# Side chains at the interface of a minibinder and a UPF0033 protein

The target was a bacterial UPF0033 domain-containing protein.

Target sequence: MKLKTIDARGRSCPEPVLMTKKAVALNSEGIQVLVDNTTACENIKRFGSHSGYKVEVAEKGEDFVLTLKK

Starting minibinder: SPPPKPGEPTYEPDEVVDAVIEIIDEQIPNFTERHRRILRRELRRYIRERGYERMDSRQARELLDFGYRVMRRLMQ

Predicted starting complex, target first:
Amino acid sequence: MKLKTIDARGRSCPEPVLMTKKAVALNSEGIQVLVDNTTACENIKRFGSHSGYKVEVAEKGEDFVLTLKK
Amino acid sequence: SPPPKPGEPTYEPDEVVDAVIEIIDEQIPNFTERHRRILRRELRRYIRERGYERMDSRQARELLDFGYRVMRRLMQ
């Protein structure tokens, strides 16, 4: 199954977390999130872990791809 | 405060509250359940007093900044 990918690059705190939270509510199977800084990456990892998701982080050039799955 | 412009993304207040709490929790090494309850209460009060029914990115940052002020007082 292919997860929905959302692009949160260029967004400042707290918007990347907001976008992630909204997207998981609409996609119960999980999502992928693109971010462009370590602060957003860490905030989304914490949100995902606290919300019961398995969180995987991959570096993509200078960006990060977070995968949140149940 | 002015309404969001058409076409800009907006968020439910409780979505913004939850996101703000998660961000602050990461930055406060001894963040307790008591802190979480107080912070949530104060964030919701802030929103209610201002009549925010939907929030844009600027209002979300405004709430985050307020949340930091709440926590700085609690940690003193």
């Amino acid at each position: 199954m292919k997860l929905k990918t959302i692009d949160a690059r260029g967004r400042s705190c707290p918007e990347p977390v907001l976008m992630t939270k909204k997207a998981v509510a609409l996609n119960s199977e999980g999502i992928q999130v693109l971010v462009d800084n370590t602060t957003a990456c860490e905030n989304i990892k914490r949100f995902g872990s606290h919300s019961g998701y398995k969180v995987e982080v991959a570096e993509k050039g200078e960006d990060f791809v977070l995968t949140l799955k149940k | 405060s002015p309404p969001p412009k058409p076409g800009e993304p907006t968020y439910e207040p409780d979505e913004v509250v939850d996101a703000v709490i998660e961000i602050i929790d990461e930055q406060i090494p001894n963040f307790t359940e008591r802190h979480r309850r107080i912070l949530r209460r104060e964030l919701r009060r802030y929103i209610r007093e201002r009549g925010y029914e939907r929030m844009d990115s600027r209002q979300a940052r405004e709430l985050l900044d307020f949340g930091y002020r709440v926590m700085r007082r609690l940690m003193q």

Every structure and every effect on binding described here came from computation, and none was measured in an experiment.

## The N-terminal loop and the polar edge of helix 1

We begin in the binder's N-terminal loop, with Y to L at position 11. The tyrosine hydrogen-bonded to the target's E15 and lay against both that residue and L18. This mutant ranked lower than the starting design, which remained our baseline. Its pose was too uncertain to read, but leucine has neither a hydroxyl nor a broad ring, and the site probably made use of one or both.

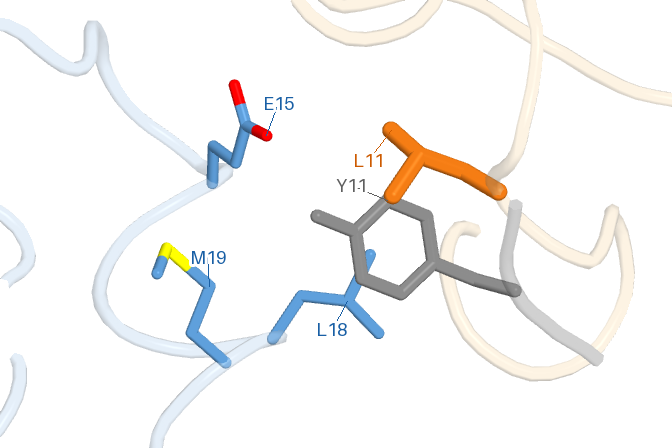
Y to L at binder position 11, with the old side chain in gray, the new one in orange, and target residues E15, L18 and M19 in blue. The close-ups each come from a single predicted structure, whose polar contacts are dashed; some don't hold up in repeat predictions, and the text doesn't count them.

In the same loop came P to K at position 9, where the proline only grazed the target's R11 and E15. The mutant ranked higher and became the baseline. The lysine itself merely brushed target E15 and M19, while over in helix 3 the binder's S57 settled against target E15. Removing the rigid proline may have let the binder seat itself a little differently.

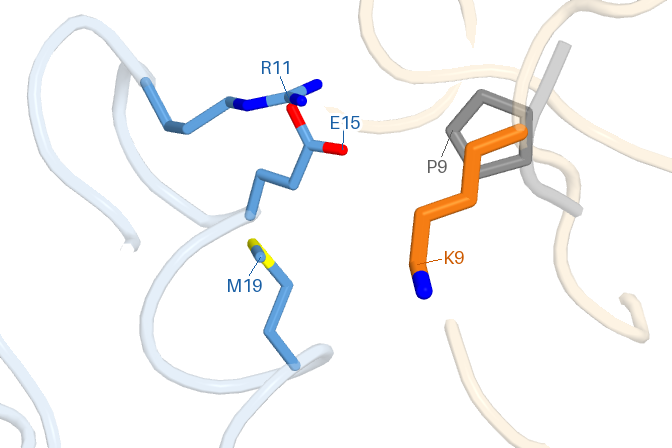
P to K at position 9, beside target R11, E15 and M19.

In helix 1, Q to K at position 27 replaced a glutamine that made glancing contact with the target's N43 and R46. The ranking hardly moved, and the glutamine stayed. The lysine found no consistent partner on the target, which suggested that neither side chain contributed much here.

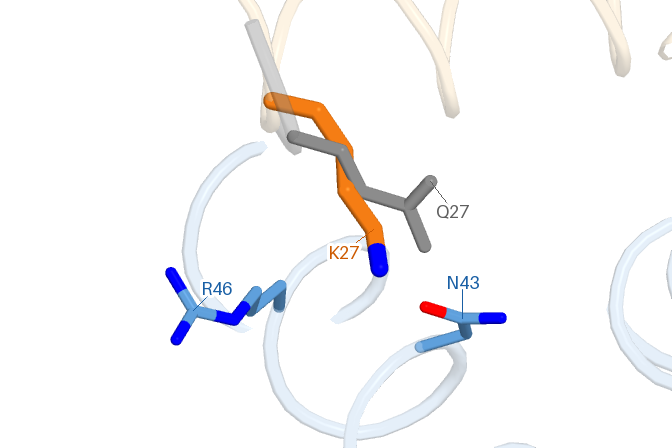
Q to K at position 27, with target N43 and R46.

What about D to E at position 18? The aspartate sat just within reach of the target's K21. This mutant came out about level with the baseline and was not kept. Glutamate touched K21 just as lightly, so the same charge on a longer arm seemed to add nothing.

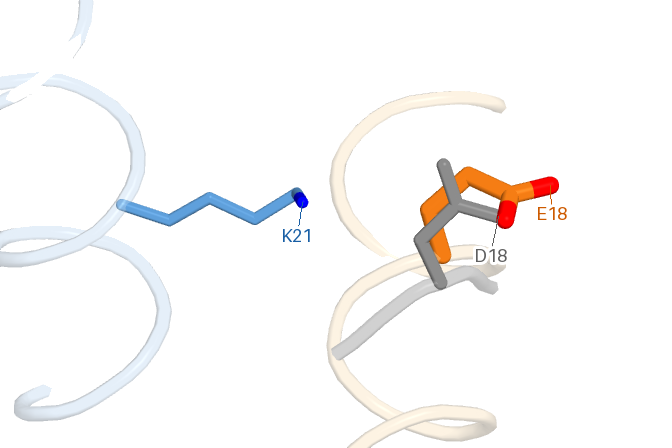
D to E at position 18, near target K21.

Back in the loop, Y to K at position 11 removed the tyrosine that rested on target E15 and L18 and hydrogen-bonded to the former. It ranked far lower, and the baseline stood. You might have expected lysine to pair with that glutamate, but no reliable pose emerged. Since leucine had also fallen short, the likely preference was for tyrosine's combination of ring and hydroxyl.

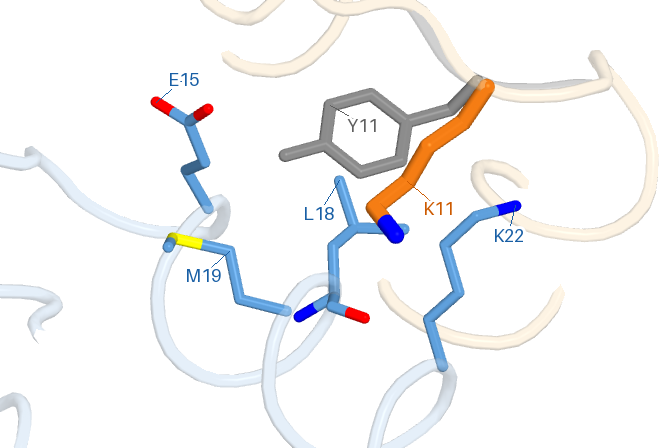
Y to K at position 11, laid onto the earlier design's pose, with target E15, L18, M19 and K22.

## The target-facing side of helix 1

The next replacement was V to M at position 20, where the valine only skimmed the target's P14. The mutant ranked lower and was set aside. Methionine did make fuller contact with P14, but the binder's L64 lost its packing against target C13. The longer side chain may have gained its own contact at a neighbour's expense.

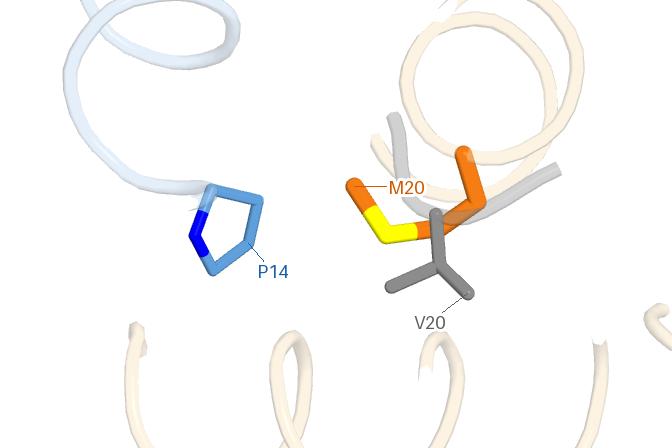
V to M at position 20, next to target P14.

Then came E to R at position 15. This glutamate, the binder's own E15, formed a salt bridge with the target's K22. Arginine ranked far lower, so the baseline was unchanged. The model could not place this mutant with confidence. A plausible cause was the charge reversal, which would turn attraction to a lysine into repulsion.

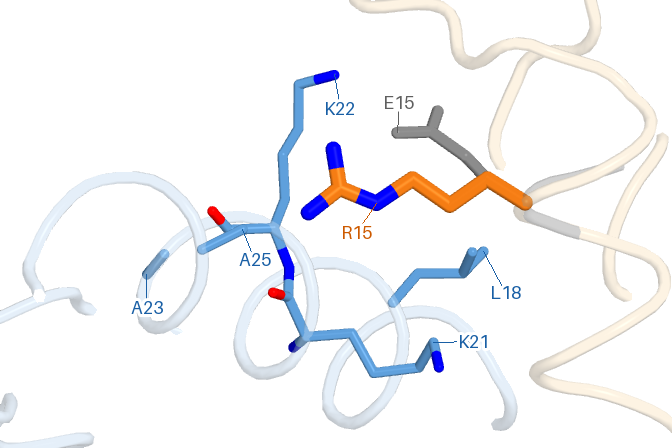
E to R at position 15, overlaid on the earlier design's pose, with target L18, K21, K22, A23 and A25.

With V to F at position 20, we return to the valine that lightly touched target P14. This mutant ranked far below the baseline and was dropped. There was no trustworthy pose to inspect. Still, both larger residues had lost ground here, the rigid ring more than the flexible methionine, which pointed to limited room.

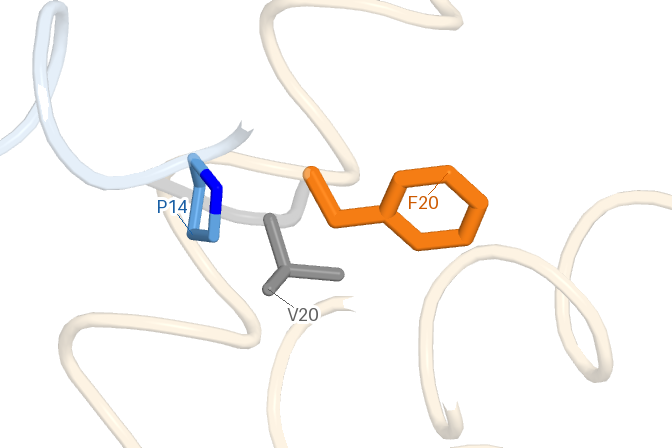
V to F at position 20, with target P14.

E to K at position 22 changed a glutamate that, in this baseline, was salt-bridged to the target's K21. The result was a far lower ranking, and the glutamate was retained. The binder's placement became uncertain. As at position 15, a positive charge was probably unwelcome opposite a target lysine.

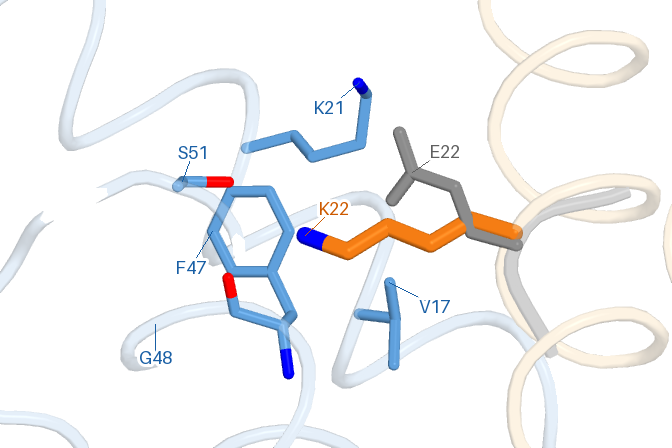
E to K at position 22, superimposed on the earlier design's pose, with target V17, K21, F47, G48 and S51.

Now consider A to V at position 19, where the alanine's methyl group rested on target L18. The mutant ranked far higher and took over as the baseline, carrying K9 with it. Valine kept the contact with L18 and also reached the target's V17. Its branched side chain probably filled space that alanine had left open, burying more of this hydrophobic patch.

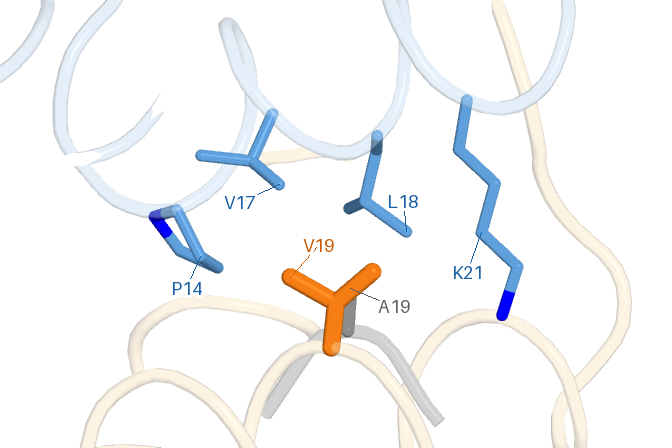
A to V at position 19, among target P14, V17, L18 and K21.

One turn back along the helix, E to D at position 15 shortened the acid that paired with target K22. It ranked higher, and the replacement was carried forward. The aspartate switched partners, lying against target K21 and forming a salt bridge with it. Elsewhere, the binder's Y11 gained contact with target M19, and its R61 with target P14. Keeping the negative charge on a shorter side chain may have allowed a closer fit.

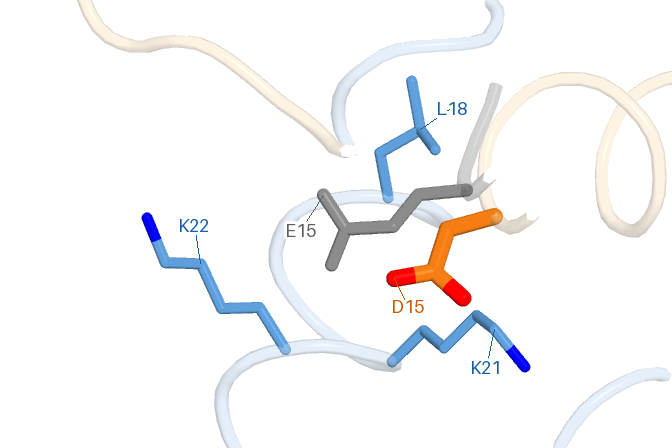
E to D at position 15, with target L18, K21 and K22.

## Helix 3 and the C-terminal part of helix 1

In helix 3, A to W at position 60 replaced an alanine that sat against the target's P14. Tryptophan ranked far lower and went no further. The prediction gave no dependable arrangement of the two chains. Most likely, the large indole could not fit where a methyl group had already reached the target.

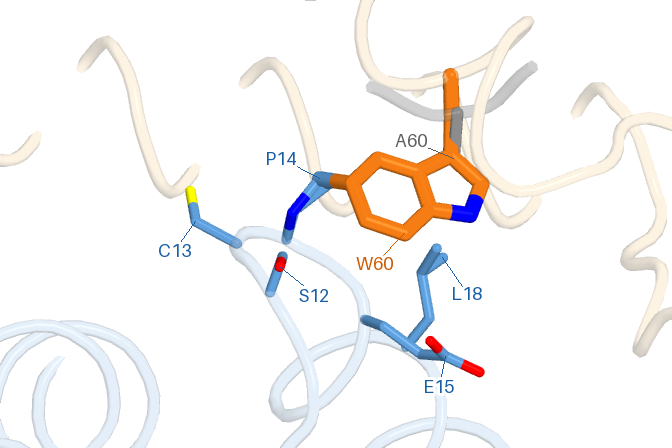
A to W at position 60, with target S12, C13, P14, E15 and L18.

Next door was R to M at position 61, where the arginine also leaned on target P14. This too ranked far lower, leaving the baseline as it was. Methionine made only faint contact with target S12, C13 and P14, although the binder's D25 gained a salt bridge to target R46. Looser packing at P14 may have contributed, but the contacts did not fully explain so large a drop.

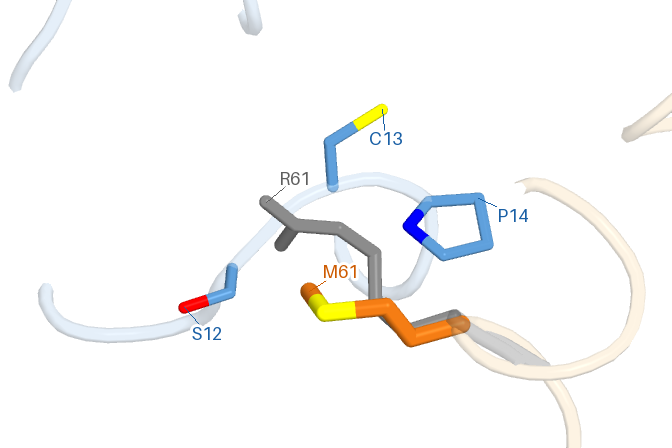
R to M at position 61, beside target S12, C13 and P14.

S to A at position 57 took the hydroxyl off a serine that lay against the target's E15. The two designs ranked about equally, and serine stayed. Alanine preserved the packing, so the hydroxyl appeared dispensable. The bridge from binder D25 to target R46 showed up again, with no evident benefit.

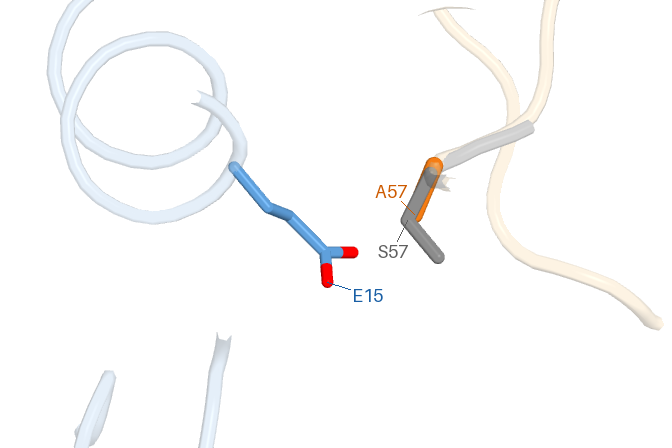
S to A at position 57, next to target E15.

Over in helix 1, E to G at position 26 removed a side chain that ran alongside the target's R46 and formed a salt bridge with it. The mutant ranked higher and became the new baseline. Glycine scarcely reached R46, but other binder residues gained packing: V19 against target K21, I23 against target N43, and L64 against target P14. Perhaps giving up the side chain let the wider surface settle, outweighing the lost charge pair.

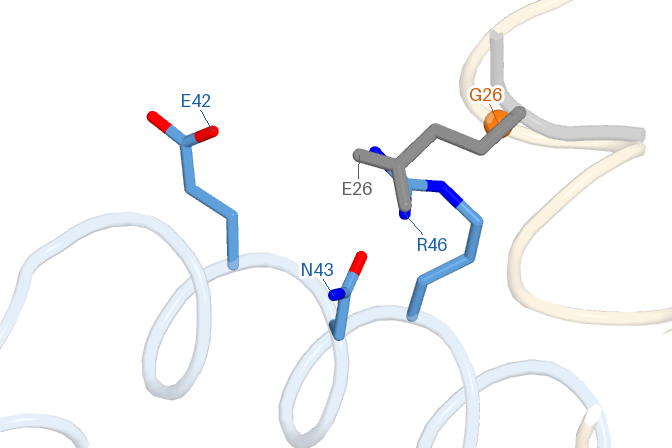
E to G at position 26, with target E42, N43 and R46.

A to I at position 60 again changed the alanine resting on target P14. It ranked far lower, and alanine was kept. Isoleucine still met P14, and helix 1 gained contacts: D18 with target K21, V19 with target P14, and E22 with target R46 through a backbone hydrogen bond. The binder's R54 was also no longer near the like-charged target K22. In helix 3, however, S57 came away from target E15, and R61 from target P14. Together with the tryptophan result, this suggested that bulk here kept helix 3 from lying close.

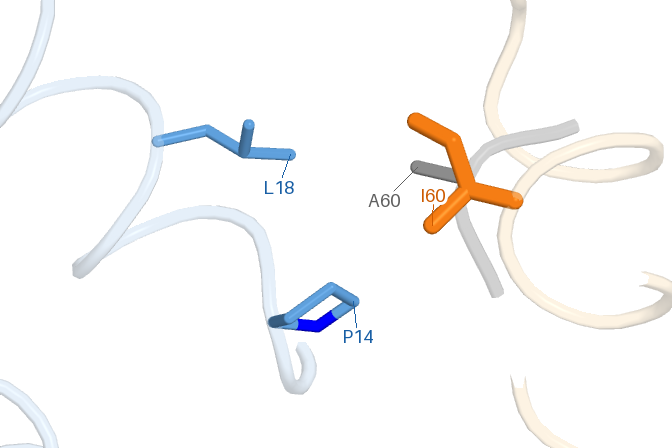
A to I at position 60, with target P14 and L18.

## The interface as a whole

The best design combined P to K at position 9, E to D at position 15, A to V at position 19 and E to G at position 26. It ranked far higher than the start, and its interface was predicted with confidence.

Final minibinder: SPPPKPGEKTYEPDDVVDVVIEIIDGQIPNFTERHRRILRRELRRYIRERGYERMDSRQARELLDFGYRVMRRLMQ

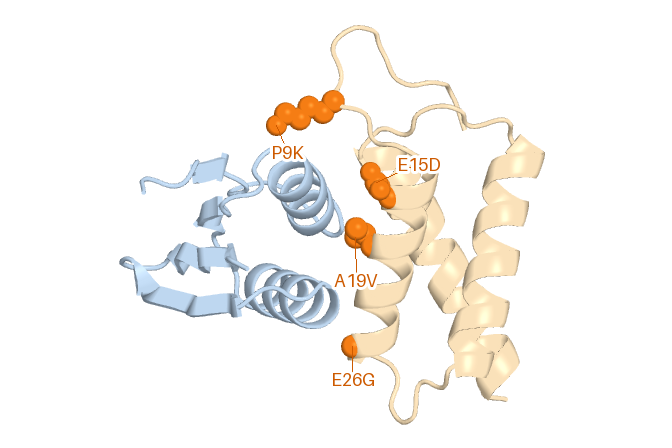
The whole final complex, with the target in pale blue, the binder in pale orange, and the side chains that differ from the start as orange spheres.

So what did this target want from a binder? The predictions favored closely fitted hydrophobic side chains over the target's C13, P14, V17 and L18, supplied by binder V16, V19, I23, A60 and L64. Size mattered position by position: valine was much preferred to alanine at 19, whereas valine at 20 and alanine at 60 outranked every larger residue tried.

Around that patch, the predictions favored tyrosine at binder position 11, hydrogen-bonded to target E15, and arginine at 61, against target P14. They also favored acids along helix 1, where D15 and D18 ended up paired with target K21 and E22 hydrogen-bonded to target H50. Lysine at 9 and glycine at 26 seemed to help indirectly, the lysine despite lying near the target's positive R11.

The changes to avoid, by these predictions, were positive charges at binder positions 15 and 22, extra bulk at 20 and 60, and the loss of Y11 or R61.